# Nanobody design against a bacterial MalT-like TPR protein

Target, a bacterial MalT-like TPR region domain-containing protein: MARNNAERFYTPELYRLKGELLLQSNMVSTEEAEVCFRQALEIARKQQAKSLELRAALSVARLWQLQGKQEAARQILVATYRWFTEGFATLDLQDARALLEVLQ

Starting nanobody (both chains numbered sequentially): QVQLVESGGGSVQAGGSLRLSCVASGDTFSIALYGWFRQAPGKEREGVAALFTGRGGTYYADSVKGRFTVSLDNAKNTVYLQMNSLKPEDTALYYCAAITFKDLLDGKDPSFEYWGQGTQVTVSA

Predicted structure:
Amino acid sequence: MARNNAERFYTPELYRLKGELLLQSNMVSTEEAEVCFRQALEIARKQQAKSLELRAALSVARLWQLQGKQEAARQILVATYRWFTEGFATLDLQDARALLEVLQ
Amino acid sequence: QVQLVESGGGSVQAGGSLRLSCVASGDTFSIALYGWFRQAPGKEREGVAALFTGRGGTYYADSVKGRFTVSLDNAKNTVYLQMNSLKPEDTALYYCAAITFKDLLDGKDPSFEYWGQGTQVTVSA
């Protein structure tokens, strides 16, 4: 269900953080965490929230890398990373760059 | 159980600055995110800034980027909102909000679950 503007403000990051917490728990499967990450990514894309989209793409890419899906991980991360022309000193862009180098 | 108490509101002229504080008490180690929200009379509540208690986690509404800064003093369990270059349209009741790690995990649609009572900010032309 749709919520007011306050909820939409940070909704992608809330889902991403939920997914990360699920992965730290030994009580749920990685599929549930992936659903959260993909929902975060989808919502951030609809909102055109590029920094939150990058954070969500990083979470998905890391999970797919662990699952042996390295080309898919690279593609989803590149699609978002290429939009940036500045801010490369930020932690998110540094993390994205480092992961892309590993995924070659 | 988490309790949030805001302070630091007041009246200033346009161009001025205020610093809001939000003191958290109770199970503060369980807090994953803090948020600052505001609501002007007759308008919907809107998000202003958010801070993840972990690495690299701030985010701002476009209307306040470059003017407002959120920060956390973990030792004091206090979140600050430094508001510079204030405009009349920043006039609102400002709320501090939080969500715990547990509430994040338990909710189908996660949202901020703990709210302060608000502190009034009034910016005159």
């Amino acid at each position: 269900m749709a919520r007011n503007n306050a909820e939409r403000f940070y909704t992608p990051e809330l889902y991403r953080l939920k997914g990360e917490l699920l992965l730290q728990s030994n009580m749920v499967s990685t599929e549930e965490a992936e659903v959260c990450f993909r929902q975060a990514l989808e919502i951030a894309r609809k909102q055109q929230a590029k920094s939150l989209e990058l954070r969500a793409a990083l979470s998905v890419a890391r999970l797919w890398q662990l699952q042996g899906k390295q080309e898919a991980a690279r593609q989803i991360l590149v699609a978002t990373y290429r939009w940036f022309t500045e801010g490369f000193a930020t932690l998110d862009l540094q993390d994205a760059r480092a992961l892309l180098e590993v995924l070659q | 159980q988490v309790q949030l108490v805001e302070s630091g509101g007041g009246s200033v002229q346009a161009g001025g600055s205020l610093r809001l504080s939000c003191v958290a008490s109770g199970d503060t180690f369980s807090i994953a995110l803090y948020g600052w929200f505001r609501q002007a009379p007759g308008k919907e509540r809107e998000g202003v800034a958010a801070l993840f208690t972990g690495r690299g986690g701030t985010y701002y509404a476009d209307s306040v980027k470059g003017r407002f800064t959120v920060s956390l003093d973990n030792a004091k369990n206090t979140v600050y909102l430094q508001m510079n270059s204030l405009k009349p349209e920043d006039t609102a009741l400002y709320y501090c909000a939080a969500i715990t790690f547990k509430d994040l995990l338990d909710g189908k649609d996660p949202s901020f679950e703990y709210w302060g009572q608000g502190t009034q900010v009034t910016v005159s032309a």

Nothing here is measured: all structures and binding outcomes are computed predictions.

1. L104Y in CDR3 is predicted to weaken binding. The binder's L104 sits against target L14, L17, K18 and L21, a largely nonpolar helical surface. Tyrosine may be too bulky there, but the variant has no reliable modelled pose to confirm this.

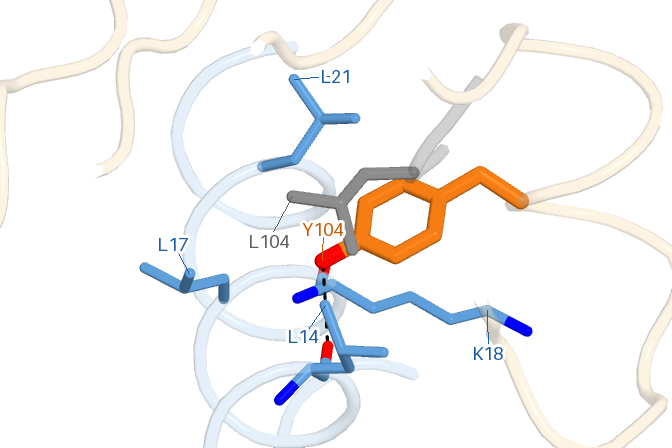
L104Y beside target L14, L17, K18 and L21, with the old side chain gray, the new one orange and target residues blue. Each close-up shows one of several predicted models, with close polar atoms joined by dashes; some don't hold up in repeat predictions, and the text doesn't count them.

2. With Y59N, L104T and S111F, predicted affinity is lower. Binder Y59 in CDR2 lies against target F9, Y10 and L52, while S111 in CDR3 only grazes the target. Shrinking Y59 and L104 to polar residues plausibly costs hydrophobic contact, though the pose is uncertain and no substitution can be singled out.

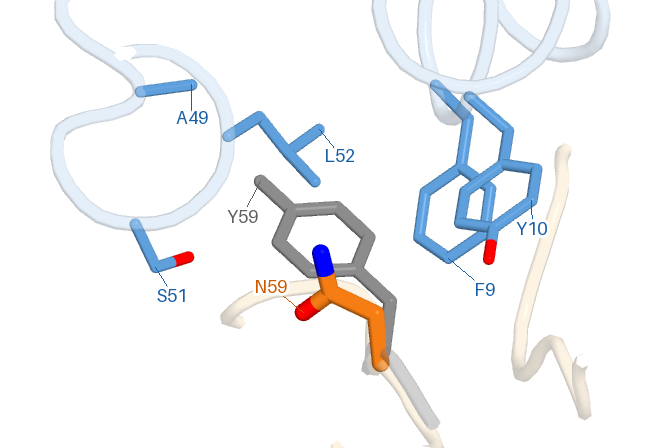
Y59N overlaid on the earlier pose, near target F9, Y10 and L52.

3. Combining F52W, L104Y and G107D makes computed binding go down sharply. In the working design, binder F52 in CDR2 touches target L17, and the G107 backbone in CDR3 hydrogen-bonds to target K18. The drop exceeds that of L104Y alone, suggesting a further cost from the other substitutions, but no dependable pose emerges.

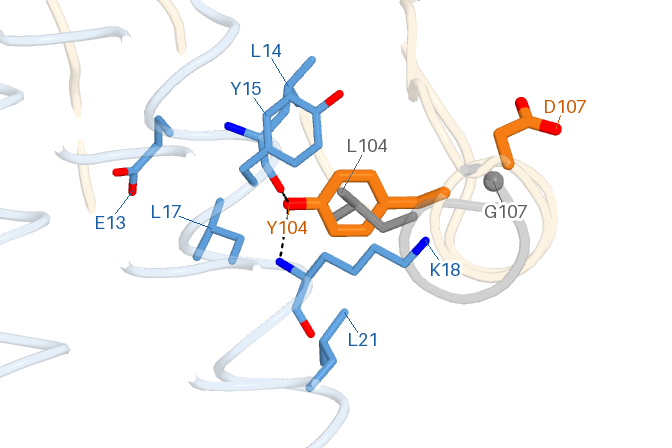
L104Y and G107D with target L14, Y15, L17, K18 and L21.

4. The pair Y59F and L105F is predicted to be harmful. Binder position 59 loses its hydroxyl, and a ring replaces the CDR3 leucine resting on target L21 and L22. Both sites stay hydrophobic, so shape or polarity may matter, although the model cannot place this variant with confidence.

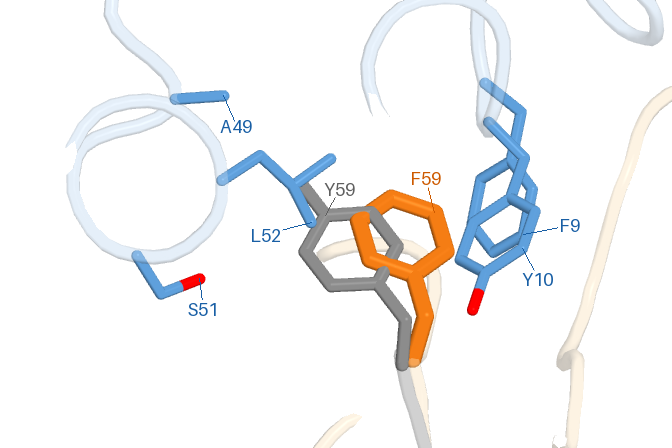
Y59F overlaid on the earlier pose, near target F9, Y10 and L52.

5. With F101R and L104I in CDR3, predicted affinity increases, and this variant becomes the working design. Binder R101 touches target L21 as the phenylalanine did, which arginine's long aliphatic stem allows. I104 keeps target L17, K18 and L21 but leaves L14. These contacts do not explain the gain or show which substitution provides it.

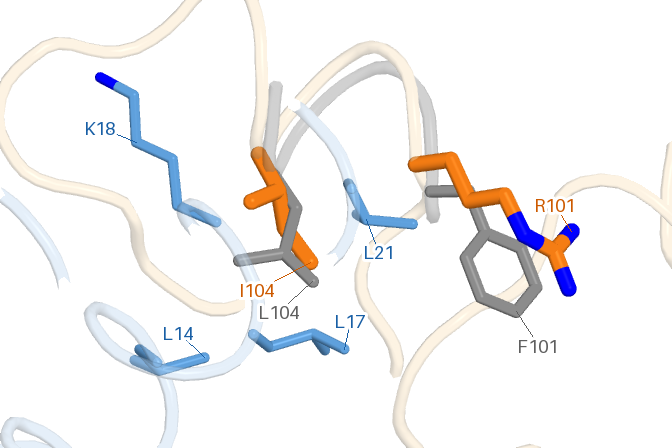
F101R and L104I with target L14, L17, K18 and L21.

6. L33F with I104E is predicted to weaken binding greatly. Binder L33 in CDR1, which touches target L14, grows larger, and a charge replaces the isoleucine facing target L17, K18 and L21. Burying a carboxylate among leucines is probably costly even with a lysine nearby, but without a trustworthy pose either substitution could be responsible.

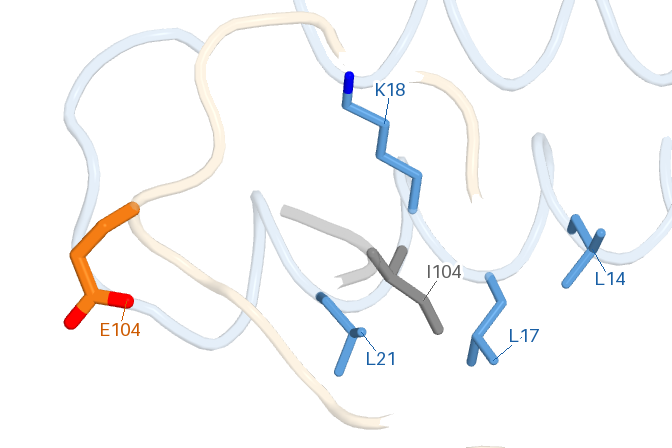
I104E overlaid on the earlier pose, beside target L14, L17, K18 and L21.

7. S111D is predicted to be helpful and joins the working design. The serine only brushes target R3, E7 and L14, whereas the aspartate forms a salt bridge with target R8 and both hydrogen-bonds to and lies against target Y10. These polar partners likely explain the gain, although the pose also shifts: binder F52 reaches target L14, and binder R55 and Y59 gain hydrogen bonds to target R55 as binder T58 loses one.

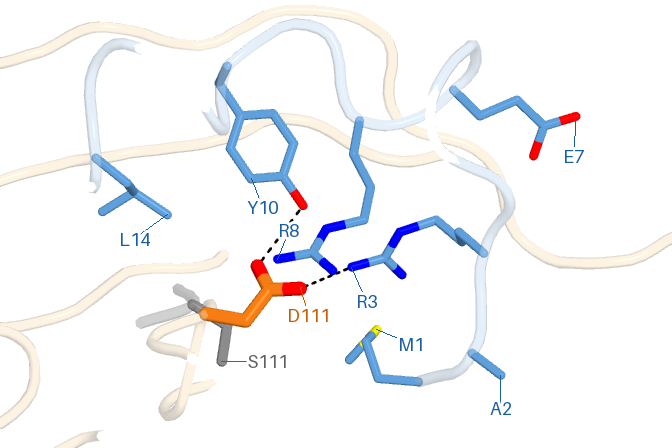
S111D with target R3, E7, R8, Y10 and L14.

8. For F52L, K102R and I104L together, predicted affinity is much lower. Binder F52 spans target Y10, E13, L14 and L17, but the leucine reaches only L17. Position 104 trades target K18 for L17, and position 102 in CDR3 makes no lasting contact either way. Binder R55 and G56 also lose backbone hydrogen bonds to target R55.

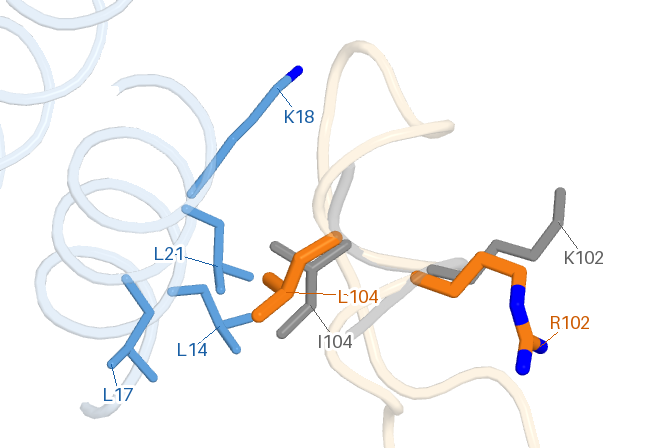
I104L and K102R with target L14, L17, K18 and L21.

9. F52L and I104L, without K102R, also send computed binding far down, so the drop does not require R102. Binder L52 again touches only target L17, while L104 covers target L14, L17, K18 and L21. New framework contacts, including a salt bridge from binder E44 to target R3, apparently fail to offset the thinner CDR2 contact.

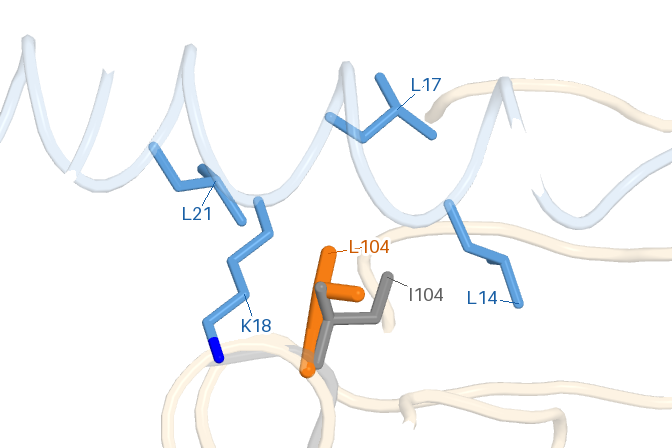
I104L with target L14, L17, K18 and L21.

10. Predicted affinity decreases with R55T and G107D. Binder T55 in CDR2 no longer holds the backbone hydrogen bond to target R55, and neighbouring G56 loses its bond too. D107 keeps glycine's backbone bond to target K18 but adds no salt bridge. The loosened CDR2 is a possible cause, though neither substitution is tested alone.

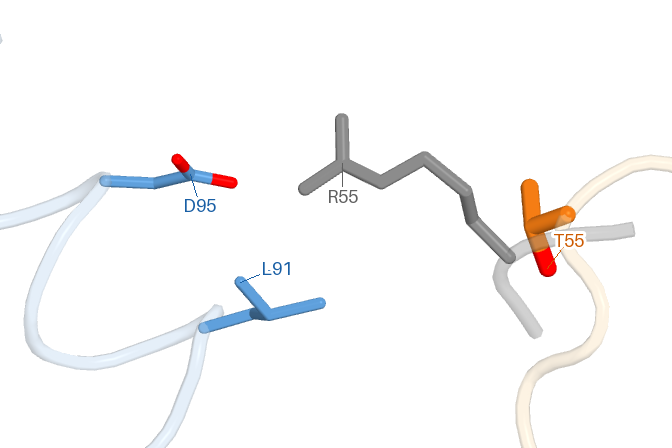
R55T with target L91 and D95.

11. The CDR3 set G107P, P110I and D111E is predicted to be harmful. Binder P107 loses the bond to target K18, and position 110 moves from target Y15 to L14. E111 merely skims target R3, giving up aspartate's contacts with R8 and Y10, and binder D109 loses its hydrogen bond to target Y15. Keeping the negative charge seems insufficient when the loop's geometry changes.

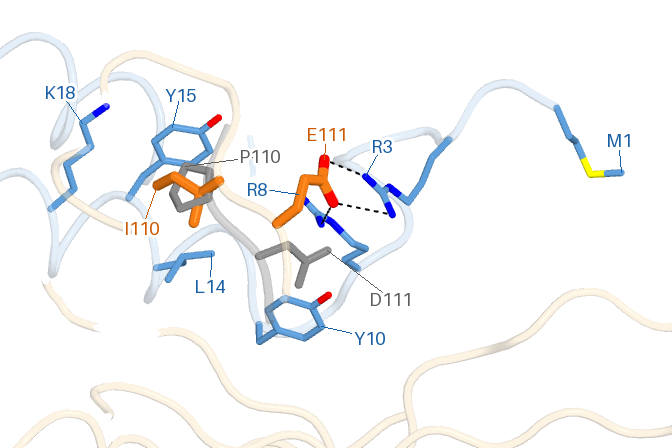
P110I and D111E with target R3, R8, Y10, L14 and Y15.

12. I104L alone lowers predicted affinity sharply. The leucine keeps target L14 and L21 and exchanges K18 for L17. Farther away, binder A50 leaves target Y10, F52 leaves target L14, and binder R55 loses its backbone bond. The two isomers are similarly hydrophobic, so side-chain shape probably affects how this particular design seats its other loops.

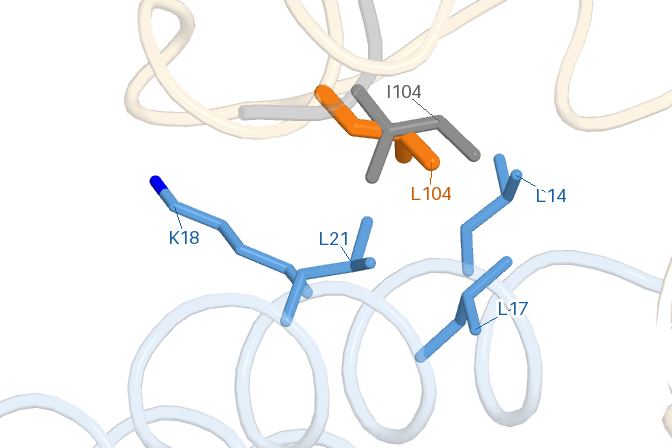
I104L with target L14, L17, K18 and L21.

13. With L33F, P110I and D111S, computed binding goes down steeply. Binder F33 spreads from target L14 onto Y10, E13 and L17, and I110 adds target L14 and K18 to Y15. However, S111 gives up target R8 and Y10, the pose moves, and CDR2 loses contacts. Broader contact from larger side chains need not mean a better fit.

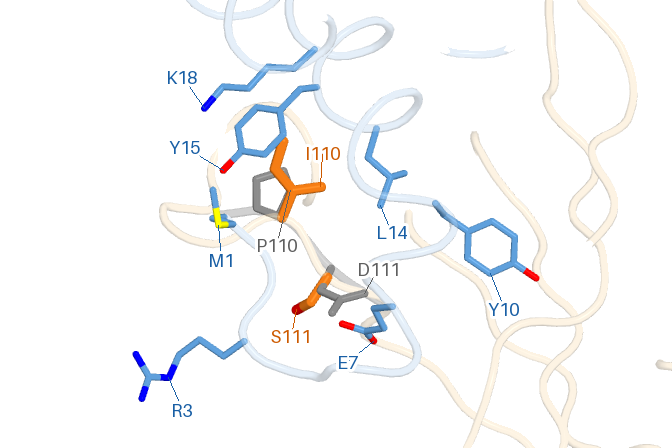
P110I and D111S with target E7, Y10, L14, Y15 and K18.

14. G107P is predicted to be harmless, leaving computed binding about level, and is not carried forward. Proline has no backbone NH, and the bond to target K18 disappears, but binder D106 forms one instead. Binder D111 loses target R8 and Y10, while Y59 gains target E13 and I104 gains target L17. These exchanges may roughly cancel.

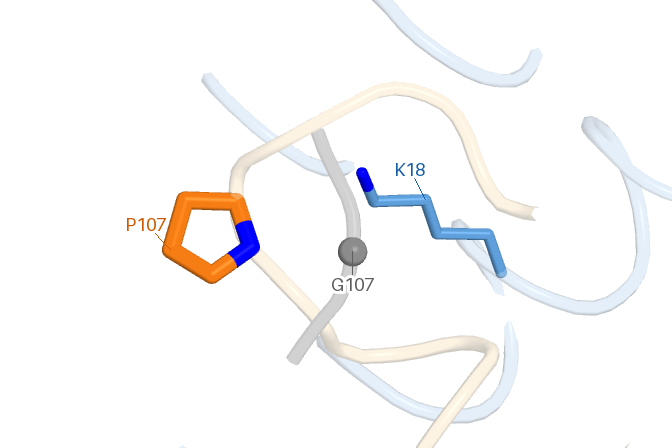
G107P near target K18, with the earlier binder overlaid on the new pose.

15. R101L, D109N and D111S together are predicted to weaken binding severely. Binder L101 still touches target L21. Both CDR3 aspartates had salt bridges to target R8, with hydrogen bonds from D109 to target Y15 and from D111 to target Y10. Their neutral replacements keep none of these, and the pose shifts. The lost charge pairing is a likely cause, though it is not isolated.

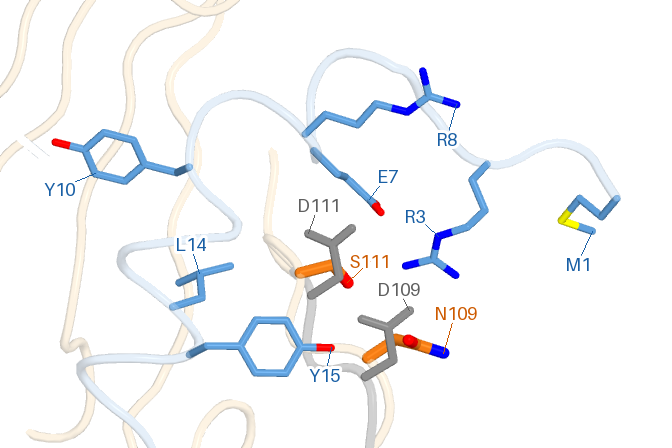
D109N and D111S with target R8, Y10, L14 and Y15.

16. With L33A, F52L and I104L, predicted affinity is higher, and the variant becomes the working design. Binder A33 only grazes target Y10 and L14, L52 lies against Y10 and E13, and L104 covers L14, L17 and L21. Binder R55 and G56 lose their backbone bonds, but the framework engages: F37 moves from target Y10 to E7 and F9, and R45 forms a salt bridge with E7. Only L33A separates this from variant 9, so it accounts for the reversal in this background, perhaps by making room for the binder to settle differently.

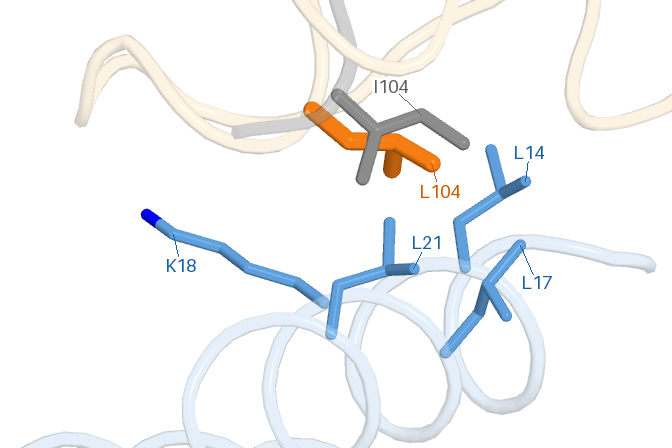
I104L with target L14, L17 and L21, and nearby K18.

17. Predicted affinity decreases greatly with L51F, L104G and D109E. Binder F51 in CDR2 loses leucine's slight contact with target Y10, while E109 retains the hydrogen bond to target Y15. G104 has no side chain to cover target L14, L17 and L21, plausibly the main cost. The pose also changes, and binder F37 and R45 lose target E7.

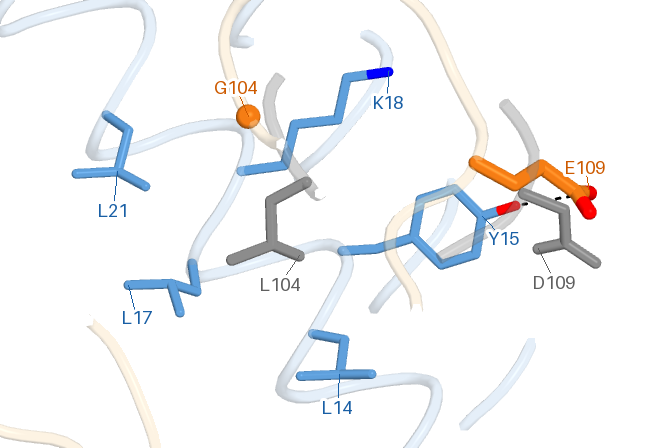
L104G and D109E with target L14, Y15, L17, K18 and L21.

18. G57D, Y59F and G107F are jointly predicted to be very harmful. Binder G57 in CDR2 makes backbone hydrogen bonds to target Y10 and R55; the aspartate instead forms a salt bridge with that arginine but sits close to target E13, which may repel it. F59 keeps target F9 and L52 while trading Y10 for E13 and R55, and F107 gains a backbone bond to target K18. The binder's R45 salt bridge to target E7 is lost.

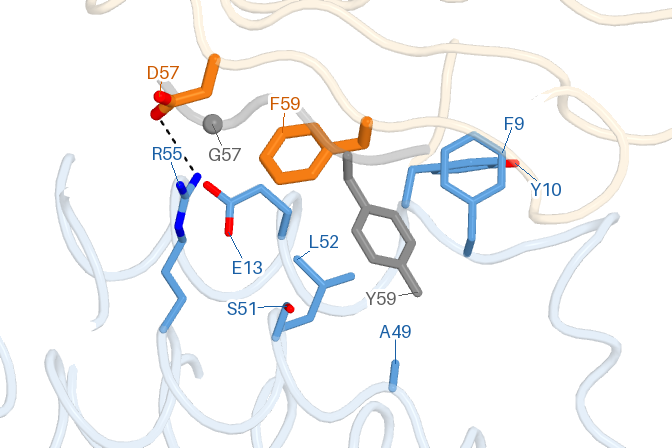
G57D and Y59F with target F9, Y10, E13, L52 and R55.

The best design overall is variant 16, with a confidently modelled interface and much higher predicted affinity than the start. It carries L33A, F52L, F101R and S111D, with position 104 back at leucine.

Final nanobody: QVQLVESGGGSVQAGGSLRLSCVASGDTFSIAAYGWFRQAPGKEREGVAALLTGRGGTYYADSVKGRFTVSLDNAKNTVYLQMNSLKPEDTALYYCAAITRKDLLDGKDPDFEYWGQGTQVTVSA

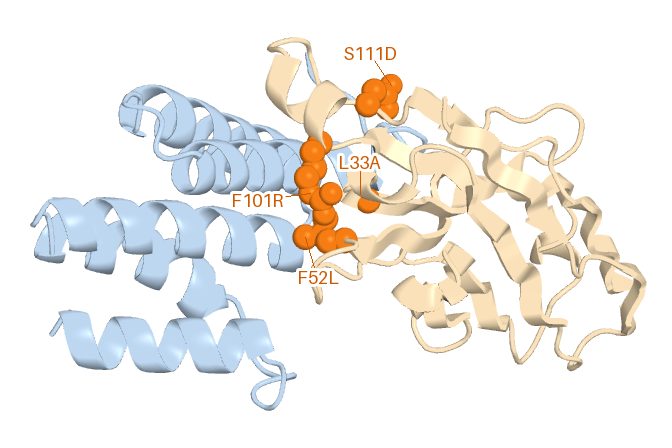
The final complex, with the target pale blue, the binder pale orange and side chains that differ from the start as orange spheres.

The predictions favor aliphatic CDR3 side chains over the target's L14, L17, L21 and L22, supplied by binder L104 and L105, with R101 also touching L21. Whether leucine or isoleucine suits position 104 depends on the surrounding residues. Binder P110 and F112 add nonpolar contact around target L14, and D109 hydrogen-bonds to target Y15. Aspartate at 111 helps computed binding when introduced, although its salt bridge to target R8 is not among the final contacts.

Around target F9, Y10 and R55, the predictions favor binder A50 and Y59 against the aromatic rings and backbone hydrogen bonds from G57 and T58. Leucine at binder 52 is favored only in the variant with a small residue at 33. In the framework, binder F37 meets target E7 and F9, and positively charged R45 pairs with E7.

They disfavor tyrosine at binder 104 and, on evidence from combined substitutions only, polar residues or glycine there, phenylalanine at 33, replacing Y59, neutralizing both CDR3 aspartates, and placing an acid beside target E13.